Designing a minibinder against a MutS-like protein

The target is the DNA mismatch repair protein MutS-like N-terminal domain-containing protein from Bacillota.

Target sequence: MSKLLIQYEELKKKNSKKIYIFKVGIFYNILNEDARLVSKEIGLKLTDLSPELIKCGFPLSALEKYTNLLSEHHIEFEVVSNPASSPQNTSYDNIIKEIQGLDLNNTTCKEAFDILYNIQQKIKNIQ

Starting binder: SNEEYDRGQMPNLRAMGENEFGKPIEDVSEGELKSVFPSPVDYAEALRLYKKLKVEIAAEKAQ

Predicted starting complex, target first:
Amino acid sequence: MSKLLIQYEELKKKNSKKIYIFKVGIFYNILNEDARLVSKEIGLKLTDLSPELIKCGFPLSALEKYTNLLSEHHIEFEVVSNPASSPQNTSYDNIIKEIQGLDLNNTTCKEAFDILYNIQQKIKNIQ
Amino acid sequence: SNEEYDRGQMPNLRAMGENEFGKPIEDVSEGELKSVFPSPVDYAEALRLYKKLKVEIAAEKAQ
């Protein structure tokens, strides 16, 4: 799961009565339990991304429109100023997980070399 | 990666068609897209994602 979901869970642990709104690229995103509430109350379409992740979102220019609707429905919200998720950081985390998941006891030398070469190319594409 | 980022953005772009215009994203015009993303930098990114998504939708319909 992404760093964004970890950040979301930490924020909900500190204050579960707010919903949290995250900027990702050209959209604001609302996650999981927050997304279910917002969709129910103000009608944003839910998207099921995985068994652990549902979301709704809106374009950056619509922030005032949707935060006004949230306020009208007495929903407390916070626009998160330091979203943890970035494409670069997420890409490094995925590479780390790939390495951690290797079963070297059942990997030939050729397979290990091919895996390492592919990882090296992925890192070059991030930089 | 750029591909993971793009995949994550496609659900947002699809939902925007319904939420903002009441229609499927493939029926949203470039002019309508620009009205939602008036910043030139944001519009360039939106347009890139929009064109990529239309190719993906066309491929899905061809199956």

All structures and outcomes here are computed predictions, and none has been tested experimentally.

1. D42N swaps an acid for its amide in the binder's helix 3, where D42 rests against target I26. The substitution makes no real difference to predicted binding, so the starting design remains the running best. N42 keeps the I26 contact, suggesting that it does not depend on a negative charge.

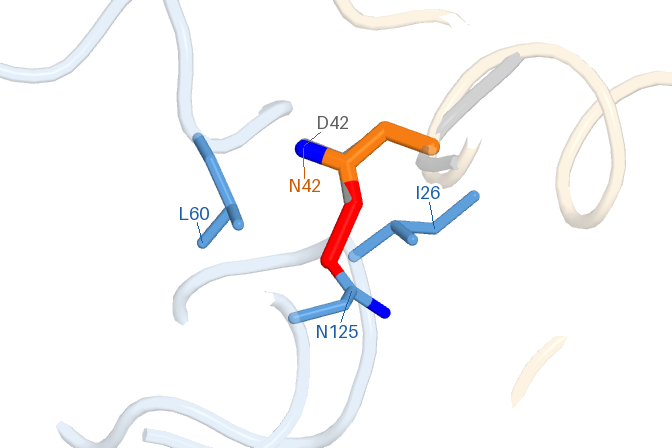
D42N with target I26, L60 and N125, showing the old side chain in gray, the new one in orange and target residues in blue. Each close-up shows one of several predicted models, with close polar atoms joined by dashes; a bond that most other predictions lack is treated as absent in the text.

2. L13K puts a charged side chain into helix 1, replacing a leucine that lies against target F27. The variant's predicted affinity comes out far behind the running best, and leucine stays. No reliable bound arrangement emerges, so the new contacts are unknown. A likely cause is the cost of burying lysine's charge where a nonpolar group covered an aromatic ring.

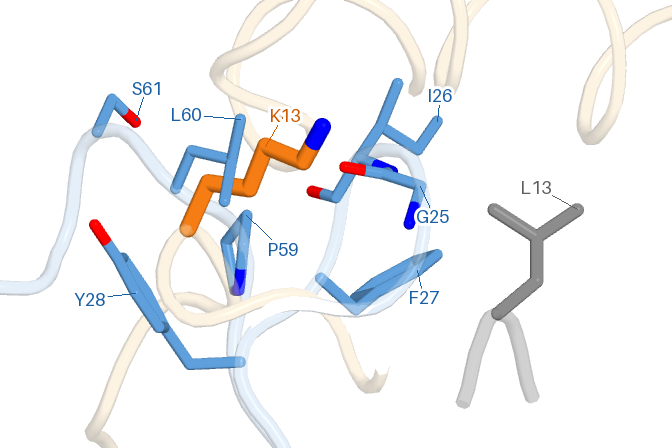
L13K overlaid on the earlier design's pose, with target I26, F27 and P59.

3. L49V shortens a binder leucine in helix 3 that only grazes target I26. Relative to the running best, this mutant is predicted to bind about the same, and it is not kept. Valine has no consistent target contact, and binder M16 loses its contact with target F27. Neither interaction seems essential.

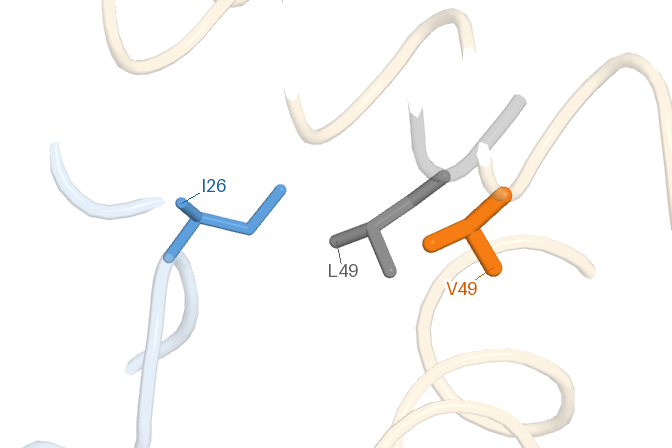
Binder substitution L49V with target I26.

4. A44R places a long, positive side chain on helix 3, where alanine has no stable partner on the target. Versus the running best, the variant is expected to be an equally good binder, so alanine stays. R44 reaches target I115, but a flexible arginine may gain little from leaning on a hydrophobic residue.

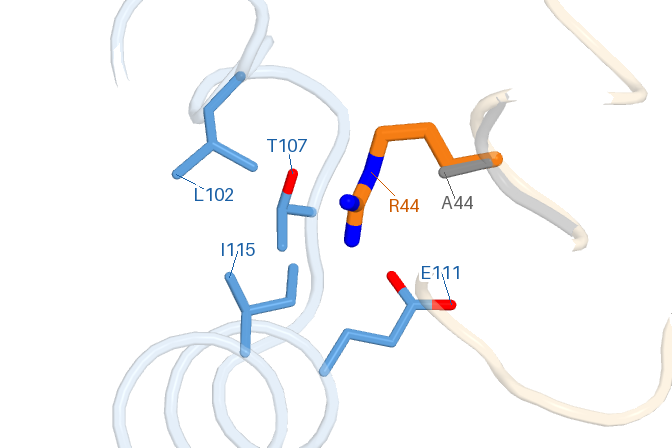
A44R with target L102, T107, E111 and I115.

5. E45Q removes the charge from another helix 3 residue that sits against target I26. It leaves modelled binding essentially unchanged and is set aside. Glutamine still meets I26, so, as at binder position 42, the contact probably relies more on shape than on charge.

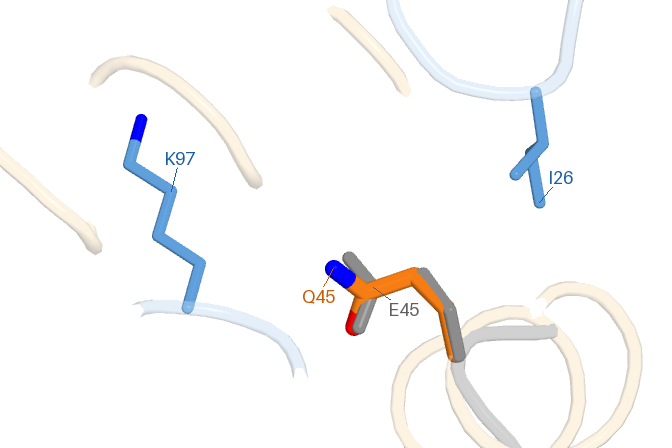
E45Q with target I26 and K97.

6. F37W enlarges the aromatic residue in the loop after helix 2, which nestles against target I26, F27 and P59. The computed affinity comes out even with the running best, and phenylalanine stays. Tryptophan keeps those partners and adds a hydrogen bond to the I26 backbone. However, binder M16, E18 and N19 lose packing against target F27, K45 and L44, respectively, which may cancel the gain.

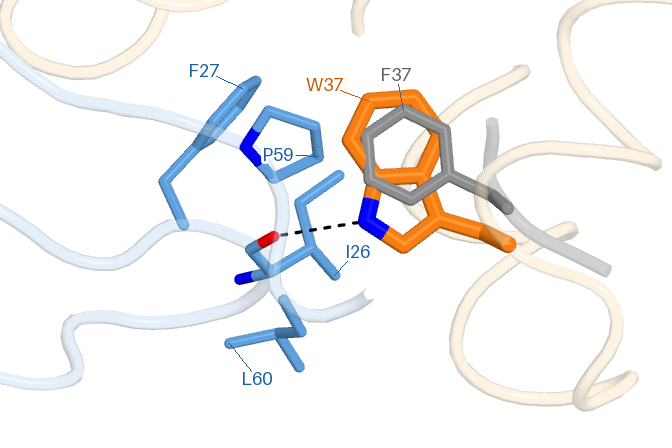
F37W with target I26, F27, P59 and L60.

7. A46M lengthens a helix 3 residue that just brushes target I26. This mutant is predicted to bind better than the running best and takes its place. M46 itself still only brushes I26. Elsewhere, binder Q9 gains packing against target V24, while binder Y5 and M16 lose their contacts with target G25 and F27. Methionine might adjust how the binder's helices sit together, but the contacts do not clearly explain the gain.

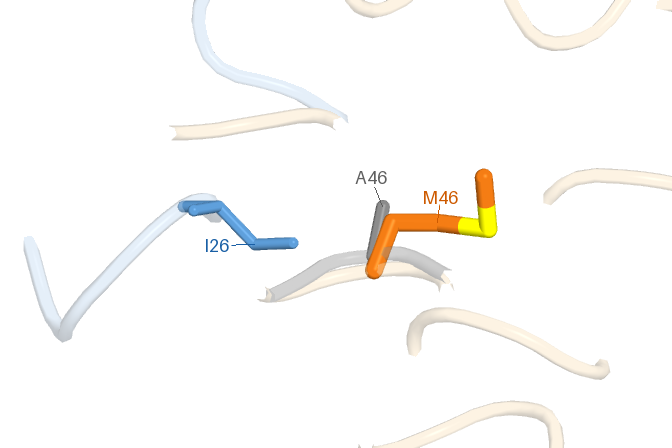
A46M with target I26.

8. V41L, made with M46 now in place, extends a helix 3 side chain that touches target E98 and N118. Versus the running best, the variant is predicted to be an equally good binder, and it is not carried forward. Leucine meets target I96 instead, and binder R48 picks up target Q127. This looks like an even trade of contacts.

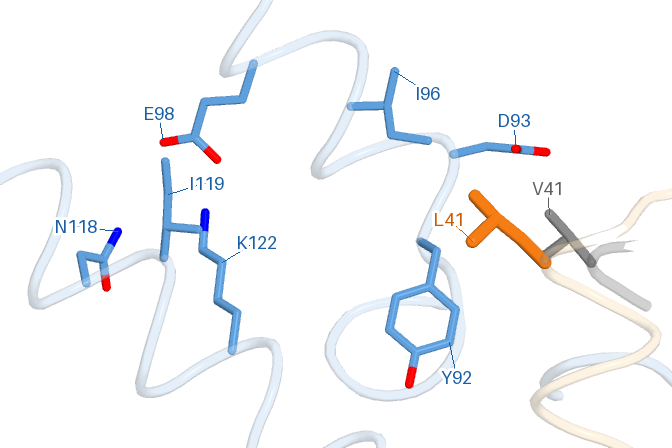
V41L with target I96, E98 and N118.

9. G8S adds a small polar side chain in helix 1, where the glycine backbone forms a hydrogen bond with target K55. Computed binding is no different, so glycine stays. Serine preserves that bond and touches target M1, while binder Y5 reaches target S86 and Q88 and binder E45 reaches target Y92. These additions may be offset by the loss of binder Q9's hydrogen bond to the backbone of target V24.

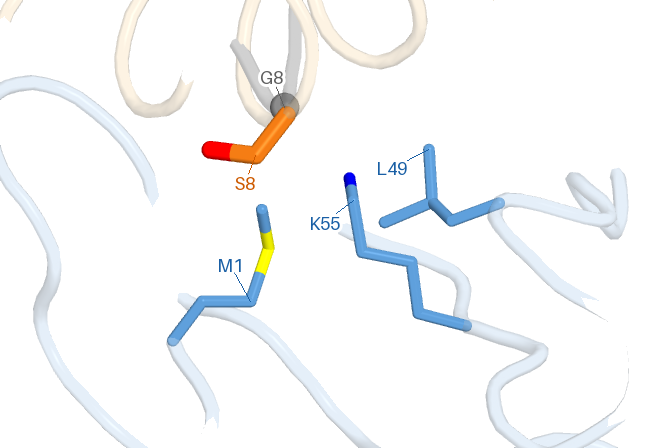
G8S with target M1, L49 and K55.

10. N19Y brings an aromatic ring to helix 1, where asparagine lies against target L44 and hydrogen-bonds to the backbone of target K45. Predicted affinity falls far behind the running best, and the substitution is dropped. The mutant cannot be placed on the target with any certainty. Tyrosine is probably too large for a site where a short amide reaches the target's main chain.

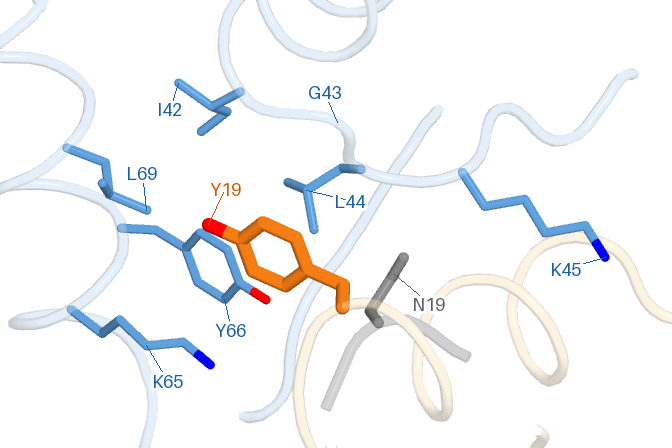
N19Y overlaid on the earlier design's pose, with target L44, K45 and Y66.

11. S39N changes a binder loop residue that makes only glancing contact with target N118. Relative to the running best, it is expected to bind the same, and serine stays. Asparagine finds no lasting partner, although binder M46 settles against target I26. Position 39 appears to contribute little to the interface.

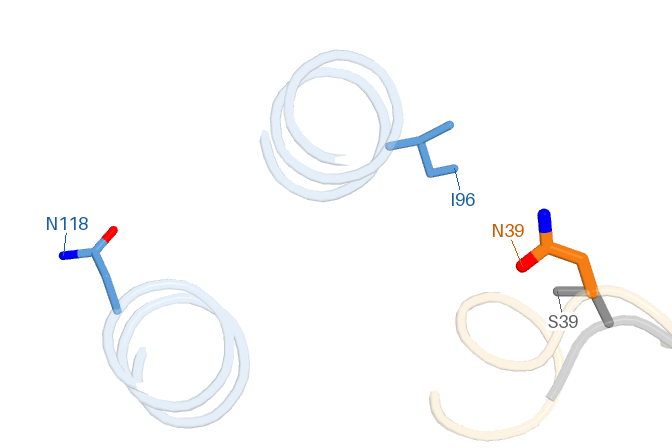
S39N with target I96 and N118.

12. F37Y adds a hydroxyl to the binder loop ring that contacts target I26, F27 and P59. Versus the running best, the variant is predicted to be the weaker binder, so F37 remains. Like tryptophan, tyrosine hydrogen-bonds to the I26 backbone, but it gives up the F27 contact that both other rings make. Binder N12 also loses its hydrogen bond to target K55. Covering F27 thus seems more valuable than gaining the backbone bond.

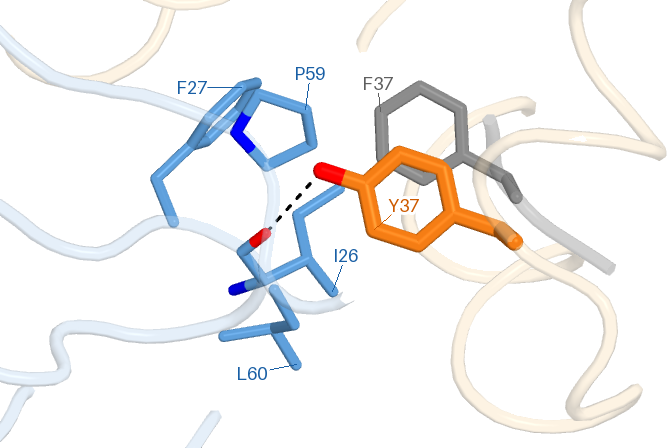
F37Y with target I26, F27, P59 and L60.

13. A15W replaces a helix 1 methyl group that sits against target K45 with an indole ring. It makes predicted binding much weaker and is discarded. Tryptophan touches target K45 and T47 and hydrogen-bonds to T47, but the binder shifts on the target. The ring probably needs more room than the site offers, so its new contacts come at the expense of the overall fit.

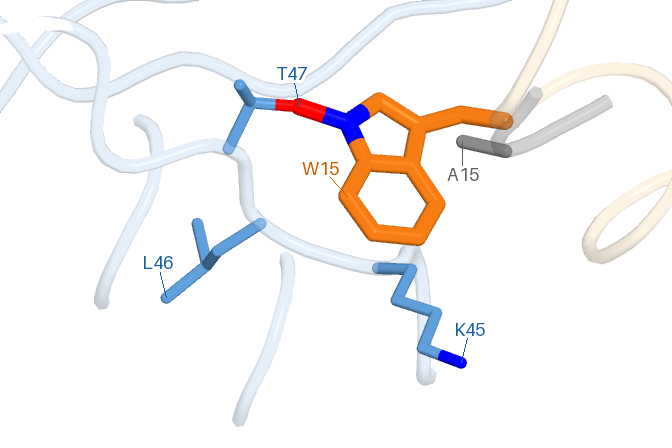
A15W with target K45, L46 and T47.

14. E4Q neutralizes a residue early in helix 1 that scarcely reaches target M1. Set against the running best, its modelled affinity comes out even, and glutamate stays. Q4 has no persistent target contact, which fits a peripheral position where charge matters little.

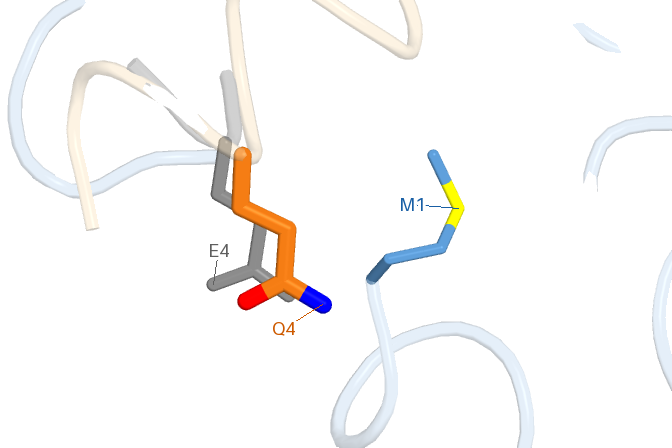
E4Q with target M1.

15. N12L puts a nonpolar side chain of similar size into helix 1, where asparagine rests on target F27 and hydrogen-bonds to target N29 and K55. Relative to the running best, it is predicted to bind better, and it is carried forward with A46M. Leucine gives up those hydrogen bonds and fits against target F27, K55 and C56. Binder G8 also loses its bond to K55, while binder M46 closes onto target I26. The aromatic ring, the cysteine and the carbon chain of the lysine probably form a site that suits leucine, whereas the amide's bonds may hardly have repaid the cost of leaving water.

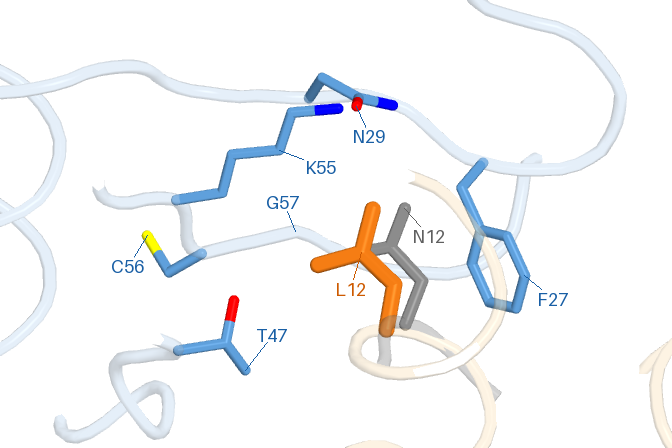
N12L with target F27, N29, K55 and C56.

16. E18S trims a helix 1 glutamate that lies alongside target K45. Versus the new running best, the variant is computed to be an equally good binder, and it is not adopted. Serine only skims K45, suggesting that neither the length nor the charge of E18 contributes much.

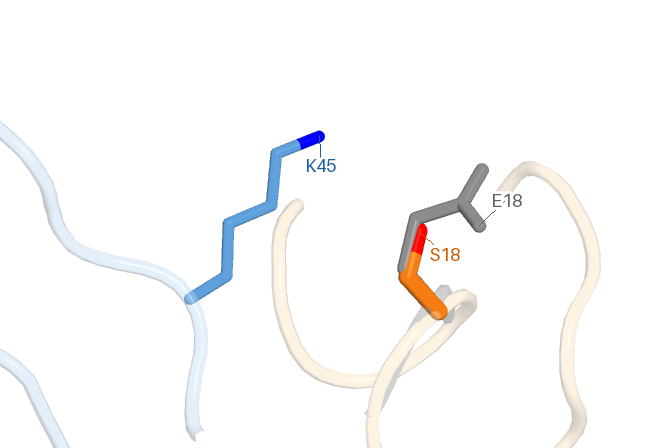
E18S with target K45.

17. E20W replaces a helix 1 glutamate that forms a salt bridge with target K65 and both touches and hydrogen-bonds to target Y66. Its predicted affinity comes out behind the running best, so glutamate stays. Tryptophan lies across target A62, K65 and Y66 without either polar interaction. That packing apparently cannot replace a well-paired carboxylate, even with a new salt bridge from binder E18 to target K45.

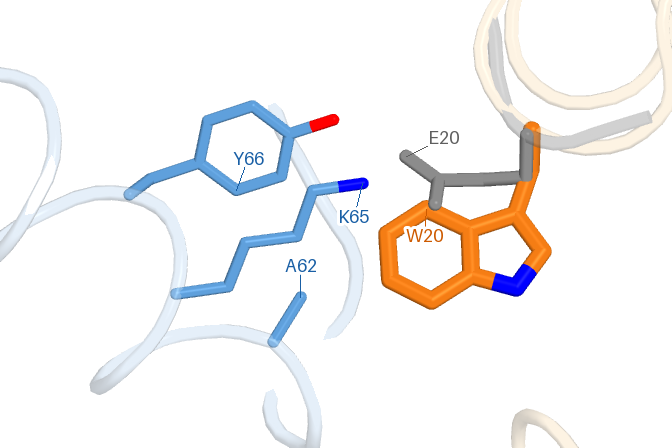
E20W with target A62, K65 and Y66.

18. R7K exchanges one positive side chain for another in helix 1, where arginine lightly touches target L49. Relative to the running best, it is predicted to bind the same, and arginine stays. Lysine makes the same faint contact, so the target probably has little means of telling them apart.

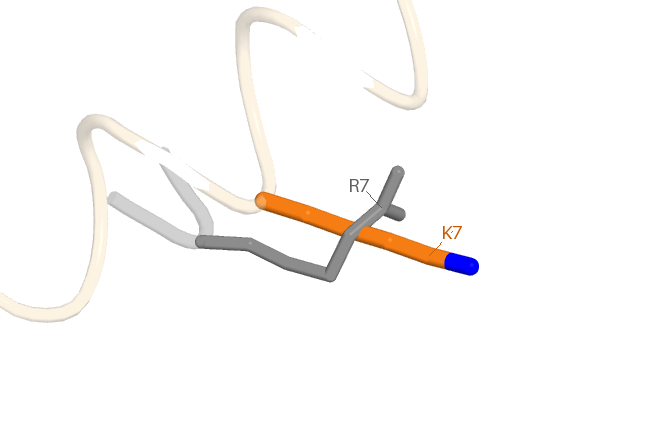
R7K, with no target residue near enough to be drawn.

The best design overall carries A46M and N12L. It is predicted to bind far better than the starting design, and its interface is modelled with confidence.

Final binder: SNEEYDRGQMPLLRAMGENEFGKPIEDVSEGELKSVFPSPVDYAEMLRLYKKLKVEIAAEKAQ

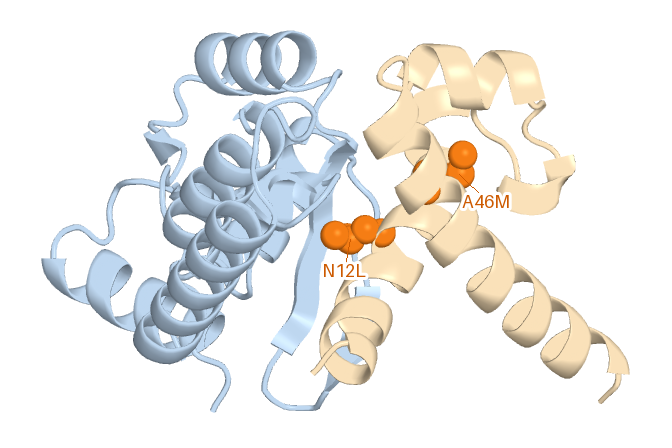
The final complex, with the target in pale blue, the binder in pale orange and the side chains introduced by N12L and A46M as orange spheres.

Against this target, the predictions favor nonpolar cover for the patch around I26, F27 and P59. On the binder, that means leucine at positions 12 and 13 against target F27, M16 and V36 against target P59, and a ring at 37 that keeps hold of F27, either phenylalanine or tryptophan. Methionine is preferred to alanine at binder position 46, beside target I26, though the reason is uncertain.

Around that patch, the predictions favor specific polar partners: binder N19 for the backbone of target K45, and binder E20 for target K65 and Y66. Binder position 15 does best with the small alanine. The things to avoid are lysine at 13, bulky aromatics at 15, 19 or 20, and tyrosine at 37. Binder positions 4, 7, 8, 18, 39, 41, 42, 44, 45 and 49 tolerate the substitutions tried, but even those that add contacts bring no predicted gain.